# Changing a nanobody against elongation factor 1-beta

The target is elongation factor 1-beta from a Nitrososphaeria archaeon.

Target sequence: MAKVFMIVRIMPTDEDVDLEELVSKIKSSLPENIEVSSTKIEPFAYGLNVLNVVFKMPDEEGYPAKLEEYLKSFEEISEFEIVGLSRT

Starting nanobody, numbered sequentially along its chain: QVQLQESGGGLVQPGGSLRLSCAASGSVSGIIAEGWYRQPPGKQREWVATIEDDGSIDYADSVKGRFAISRDNAKNTVYLQMNDLKPEDTAVYYCNAFTLDGNSWGQGTQVTVSS

Computed backbone of the complex, before any changes:
């Protein structure tokens, strides 16, 4: 089955957001057939970190929109953007 | 940035075996997934196999049971063991690394399966 890896950069609302906990929350209720392949927390500015998550999903219509809708449900997320994509 | 170098290609008879190697250097800690692709003569590049940083492995249906991908983390090297080779496996084989900065590709190594 054809798959897509999608790198999403996630900006928290503020520096008090626990990004390790946010990763756990994201993983706990993933939409069907969407998986987390990798995560990385990295510095952004003045104590604010960003969360990079690699999602894996079928290369099928509708999955990017499902992921976007899911991520919008988190109050801890200020904004997110797709910064990379690879198809297998 | 990640640099990839393939080796191990060559000429082999049908039913034979080859092992390809892909040595990675540079920012190797950022690799999310590594894999093999191939480009048969006159055709588009196609996916062969992937190994993820957590060890998860997947193969194209055409090579399942004949090819095996593996990784030696101490050497930053990924291997593709190719067994029971067939003429349709003839292609330039490319190593690929997927990172947060995008995809990196090797230069390719020619595999030719012919009697």

Every structure and binding outcome described here is a computational prediction rather than a measurement.

## Trial 1: Phe98 to Tyr

Is the Phe98 to Tyr variant predicted to bind worse than the starting design? Yes, it is worse. The change adds a hydroxyl to a ring in the binder's CDR3 loop. Neither version has a reliable pose on the target, so contacts cannot explain the loss. The starting nanobody remains the working design.

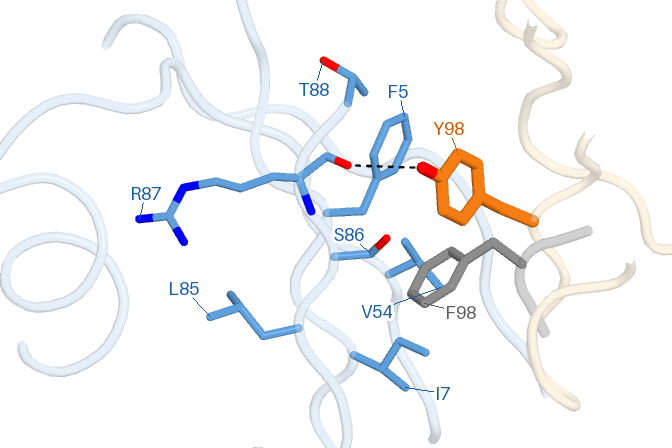
Phe98 to Tyr, with the old side chain gray, the new one orange, and target residues, including Phe5, Ile7 and Leu85, blue. Only one of the repeated predictions is pictured each time, with dashes for its possible hydrogen bonds; the text counts only contacts that most of the models share.

## Trial 2: Asp53 to Glu

Does Asp53 to Glu undermine the working design's predicted binding? No, it keeps pace. This CDR2 side chain grows longer and stays negative, but the pose remains uncertain. Asp53 stays.

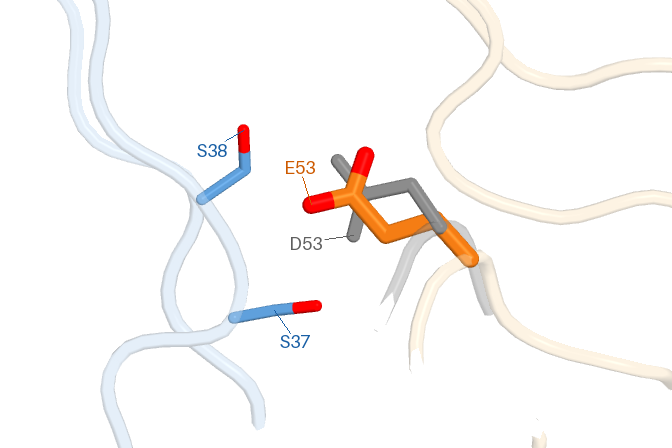
Asp53 to Glu, with target Ser37 and Ser38.

## Trial 3: Glu52 to Lys

After Glu52 to Lys, is the binder expected to attach better than before? No, it attaches less well. Reversing this CDR2 charge may be the cause, though neither version docks clearly enough to show why. Glu52 stays.

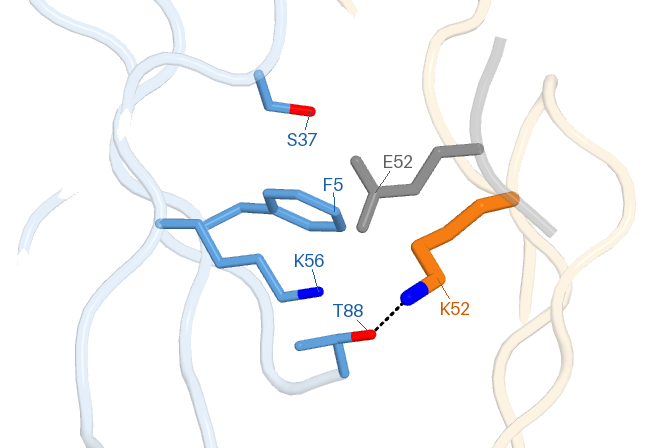
Glu52 to Lys, with target Phe5, Ser37 and Lys56.

## Trial 4: Asn103 to Thr

Is Asn103 to Thr a predicted upgrade? No, more of a sidegrade. One small polar residue replaces another in CDR3, and the binder still finds no dependable position. The change is set aside.

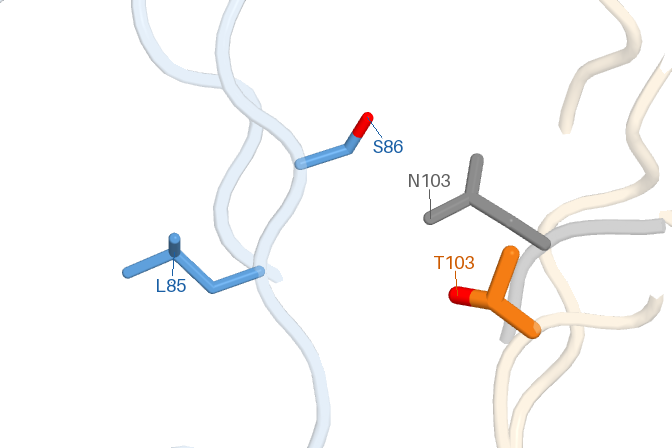
Asn103 to Thr, with target Leu85 and Ser86.

## Trial 5: Ile32 to Pro

Is the Ile32 to Pro variant modelled as a worse binder? No, it is equivalent. Proline restricts the backbone, here in CDR1, but the pose is unresolved with either residue. The working design is unchanged.

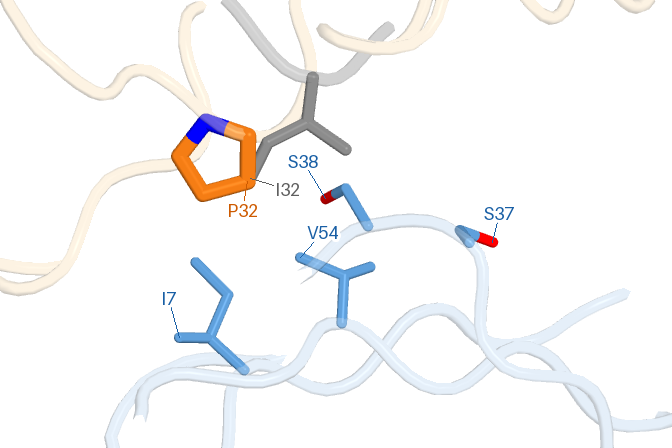
Ile32 to Pro, with target Ile7, Ser38 and Val54.

## Trial 6: Ala33 to Leu

Does Ala33 to Leu weaken the working design's predicted binding? No, it improves it. A credible pose now appears, with Leu33 in CDR1 resting against target Phe5. Leucine reaches farther than alanine, and covering that exposed ring on a target strand plausibly helps anchor the binder. Leu33 joins the working design.

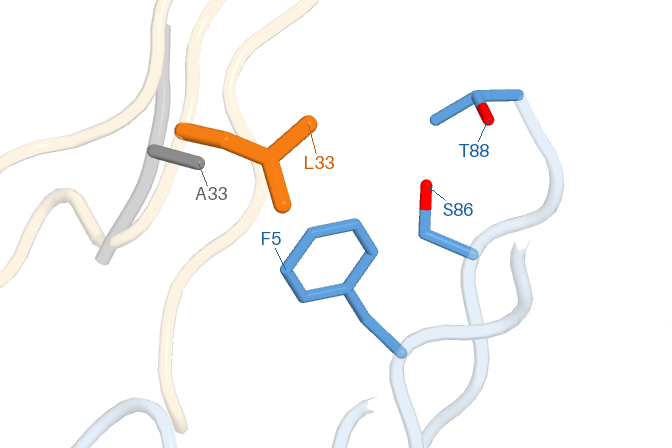
Ala33 to Leu, with target Phe5, Ser86 and Thr88.

## Trial 7: Glu52 to Ser

With Glu52 changed to Ser, is the binder predicted to attach better? No, it attaches less well. The binder's Glu52 lies against target Phe5 and forms a salt bridge with target Lys56. Serine is short and neutral, and with it the pose becomes uncertain. Together with the lysine result, this suggests that the negative charge matters. Glu52 stays.

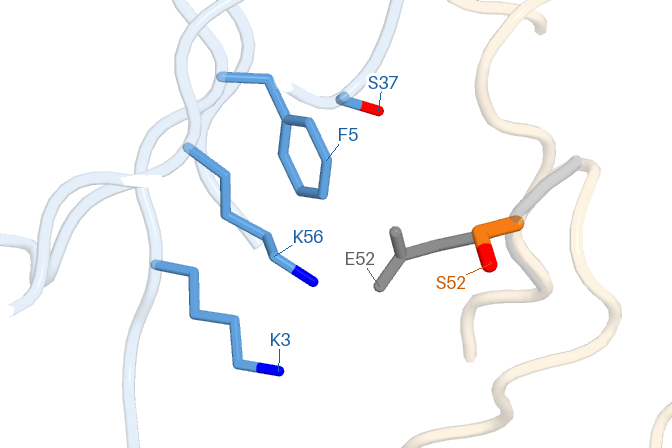
Glu52 to Ser, laid onto the earlier pose, with target Phe5, Ser37 and Lys56.

## Trial 8: Ser56 to Asp

Is Ser56 to Asp an upgrade in the predictions? No, it is a sidegrade. The binder's Ser56, in CDR2, has no consistent partner, while aspartate forms salt bridges with target Lys3 and Lys56. Exposed charge pairs often gain little over contact with water, which may be why these bring no benefit. Ser56 stays.

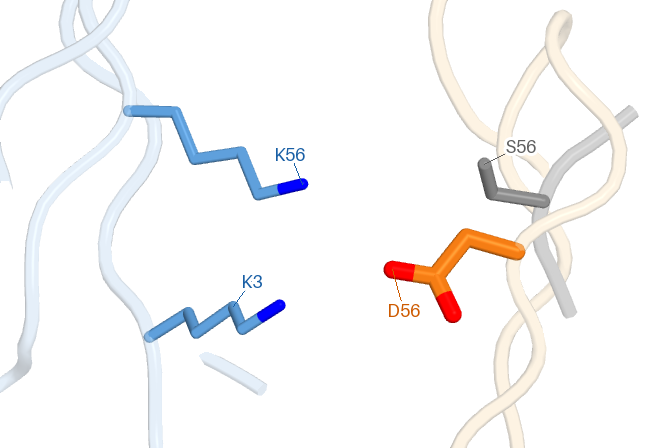
Binder Ser56 to Asp, with target Lys3 and Lys56.

## Trial 9: Phe98 to Ile

Is the Phe98 to Ile variant expected to bind worse than the working design? Yes, it is worse. The binder's Phe98 covers a largely nonpolar patch of target strands, touching Phe5, Ile7, Gly84, Leu85 and Ser86. With isoleucine, no convincing pose remains. Since tyrosine also fared worse, the patch seems to suit a flat ring without a polar tip. Phe98 stays.

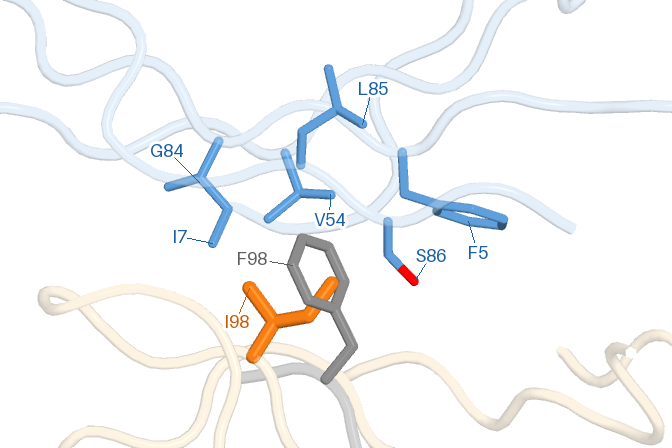
Phe98 to Ile, with target Phe5, Ile7, Gly84, Leu85 and Ser86.

## Trial 10: Ile32 to Trp

Does Ile32 to Trp undermine what the working design does well in the models? No, it builds on it. Isoleucine touches target Ser38 and Val54, whereas the larger tryptophan spans Ile7, Lys40, Asn52 and Val54.

Hydrogen bonds also appear from binder Ser29 to target Lys40 (through the backbone), binder Glu52 to target Ser37, and binder Asp53 to target Ser38. The binder's Leu100 loses touch with target Lys40 and Asn52. Broader packing and the new bonds probably share the credit, and Trp32 is carried forward.

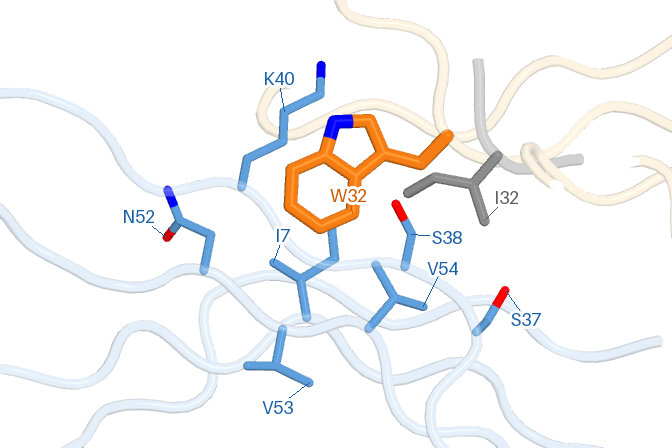
Ile32 to Trp, with target Ile7, Ser38, Lys40, Asn52 and Val54.

## Trial 11: Asp58 to Asn

After Asp58 to Asn, does the modelled binder attach better? No, it attaches far less well. This CDR2 aspartate has no lasting contact with the target, yet swapping it for the neutral amide leaves no trustworthy pose. The contacts do not explain the drop. Asp58 stays.

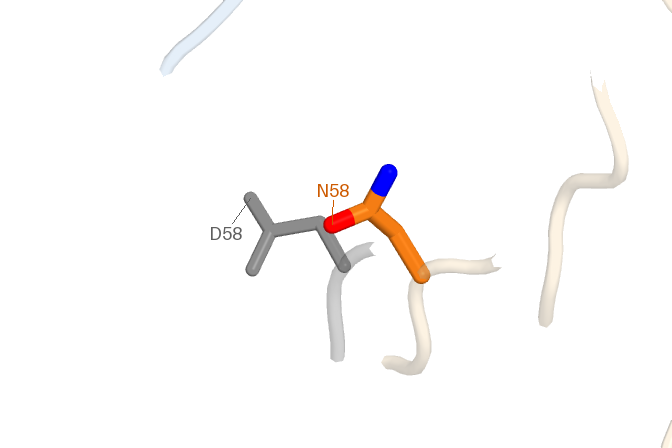
Asp58 to Asn, with no target residue close enough to be drawn.

## Trial 12: Glu52 to Leu

Is Glu52 to Leu a predicted upgrade? No, a large downgrade. The binder's glutamate packs against target Phe5 and Lys56, hydrogen-bonds to Ser37 and pairs its charge with Lys56. Leucine could offer only the packing, and the pose is no longer reliable. Lysine, serine and leucine all lack the acidic group, which points to it as the important feature. Glu52 stays.

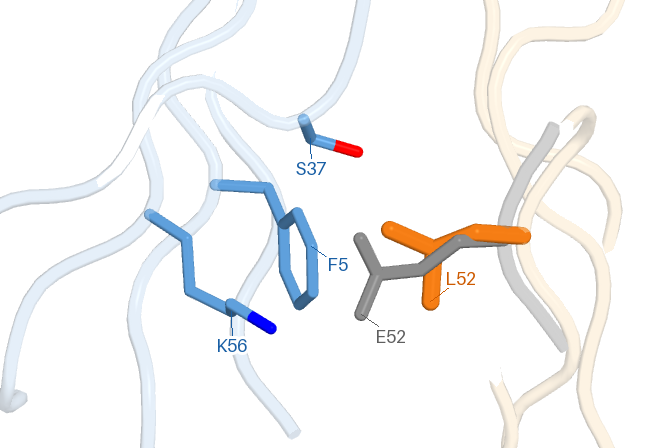
Glu52 to Leu, laid onto the earlier pose, with target Phe5, Ser37 and Lys56.

## Trial 13: Trp32 to Ser

Is the Trp32 to Ser variant predicted to be worse at binding? No, it is equivalent. The pose shifts, and serine trades the ring's contacts for a touch on target Phe5 and a hydrogen bond to target Ser37.

Binder Leu33 now reaches target Thr88, and binder Glu52 adds packing and a salt bridge with target Lys3. Binder Ser29, Tyr37 and Trp47 lose their respective contacts with target Lys40, Arg87 and Thr88. The new arrangement apparently makes up for the missing ring, but Trp32 stays.

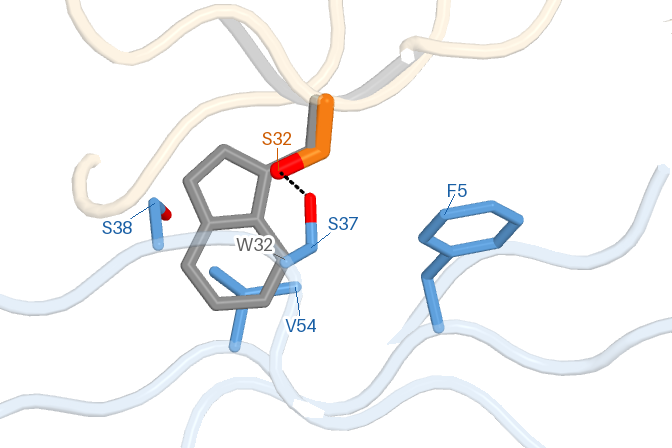
Trp32 to Ser, with the old binder laid onto the new pose and target Phe5, Ser37, Ser38 and Val54 drawn.

## Trial 14: Trp32 to Phe

Does Trp32 to Phe erode the working design's computed binding? No, it builds on it. Phenylalanine keeps the contacts with target Ile7, Lys40, Asn52 and Val54. Binder Asp53 gains a salt bridge with target Lys40, and binder Leu100 returns to target Asn52. The smaller ring may cover the same patch while leaving its neighbors room. Phe32 enters the working design.

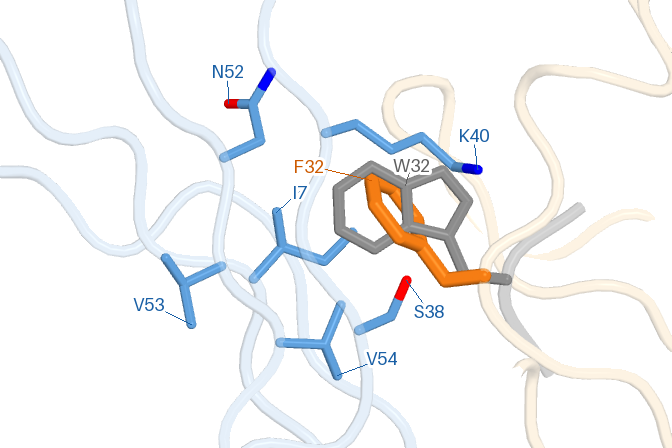
Trp32 to Phe, with target Ile7, Lys40, Asn52 and Val54.

## Trial 15: Phe32 to Tyr

After Phe32 to Tyr, is the binder expected to attach better? No, about as before. Tyrosine touches the same target residues and adds a hydrogen bond to target Asn52, but binder Leu100 loses its contact there. The gain and loss may cancel. Phe32 stays.

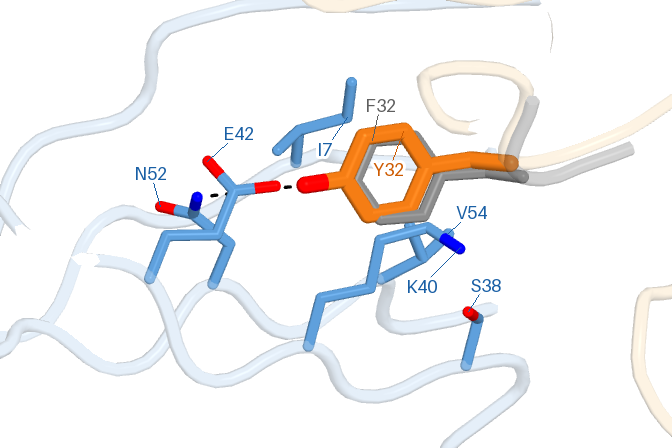
Phe32 to Tyr, with target Ile7, Lys40, Asn52 and Val54.

## Trial 16: Phe32 to Gln

Is Phe32 to Gln an upgrade in the models? No, a steep downgrade. Glutamine keeps only target Val54 from the ring's partners and hydrogen-bonds to target Ser38. Binder Asp53 loses both its hold on Ser38 and its salt bridge with target Lys40. Glutamine seems to give up packing and compete with Asp53, without the compensating shift seen with serine. Phe32 stays.

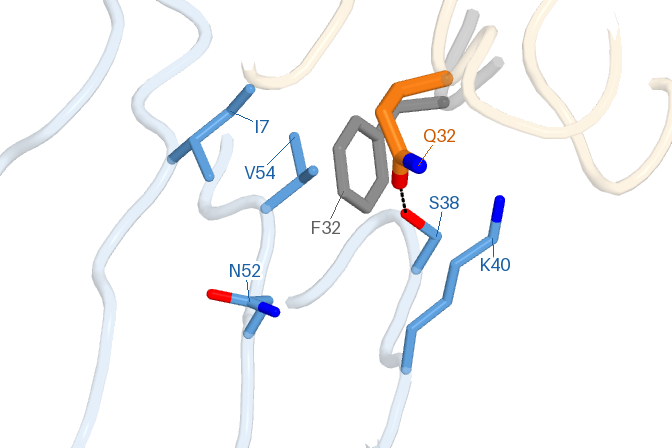
Phe32 to Gln, with target Ile7, Ser38, Lys40 and Val54.

## Trial 17: Asp53 to Ser

Is the Asp53 to Ser variant predicted to bind worse? No, it is equivalent. Aspartate packs against and hydrogen-bonds to target Ser38 and pairs with target Lys40, while serine only grazes target Ser37 and Ser38. Binder Ser29 and Phe32 also lose target Lys40, and binder Glu52 stops packing against target Lys56. The contacts leave it unclear why these losses cost so little. Asp53 stays.

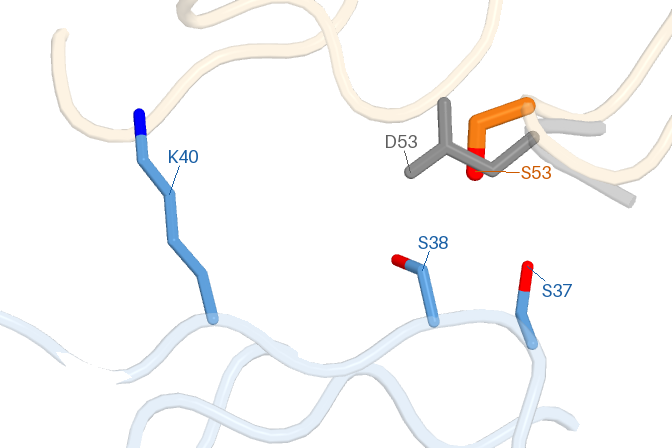
Asp53 to Ser, with target Ser37, Ser38 and Lys40.

## The final design and what the target wants

The best design carries Ala33 to Leu and Ile32 to Phe, the latter reached by way of tryptophan. It is predicted to bind far better than the starting nanobody, with moderate confidence in its interface.

Final sequence: QVQLQESGGGLVQPGGSLRLSCAASGSVSGIFLEGWYRQPPGKQREWVATIEDDGSIDYADSVKGRFAISRDNAKNTVYLQMNDLKPEDTAVYYCNAFTLDGNSWGQGTQVTVSS

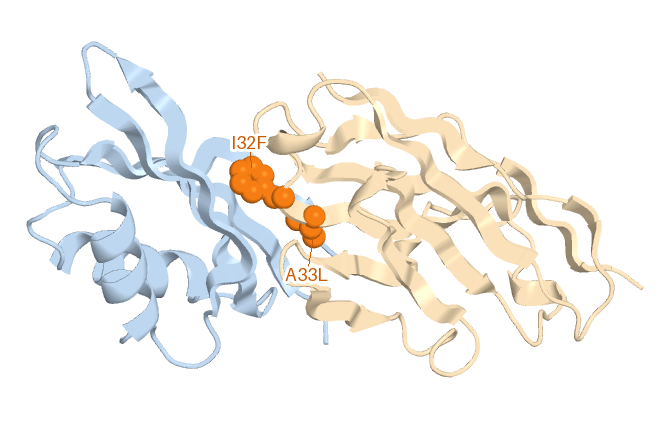
The whole final complex, with the target pale blue, the binder pale orange and the changed side chains as orange spheres.

The predictions favor nonpolar side chains covering the target's strands. On the binder, that means leucine at 33 against target Phe5, phenylalanine at 98 across target Phe5, Ile7 and Gly84 to Ser86, and phenylalanine or tyrosine at 32 over target Ile7, Lys40, Asn52 and Val54. They also favor glutamate at binder position 52, facing target Lys56 and Ser37.

Binder Ser29, Leu100 and Asn103 add contacts, as do framework Tyr37 and Trp47 at the target's Arg87 and Thr88, but their individual importance is not established. Binder position 53 tolerates serine, and an extra charge at 56 brings no predicted gain.

The models argue against lysine, serine or leucine at binder position 52, tyrosine or isoleucine at 98, and glutamine at 32. They also favor keeping the binder's Asp58, even though it has no steady partner on the target.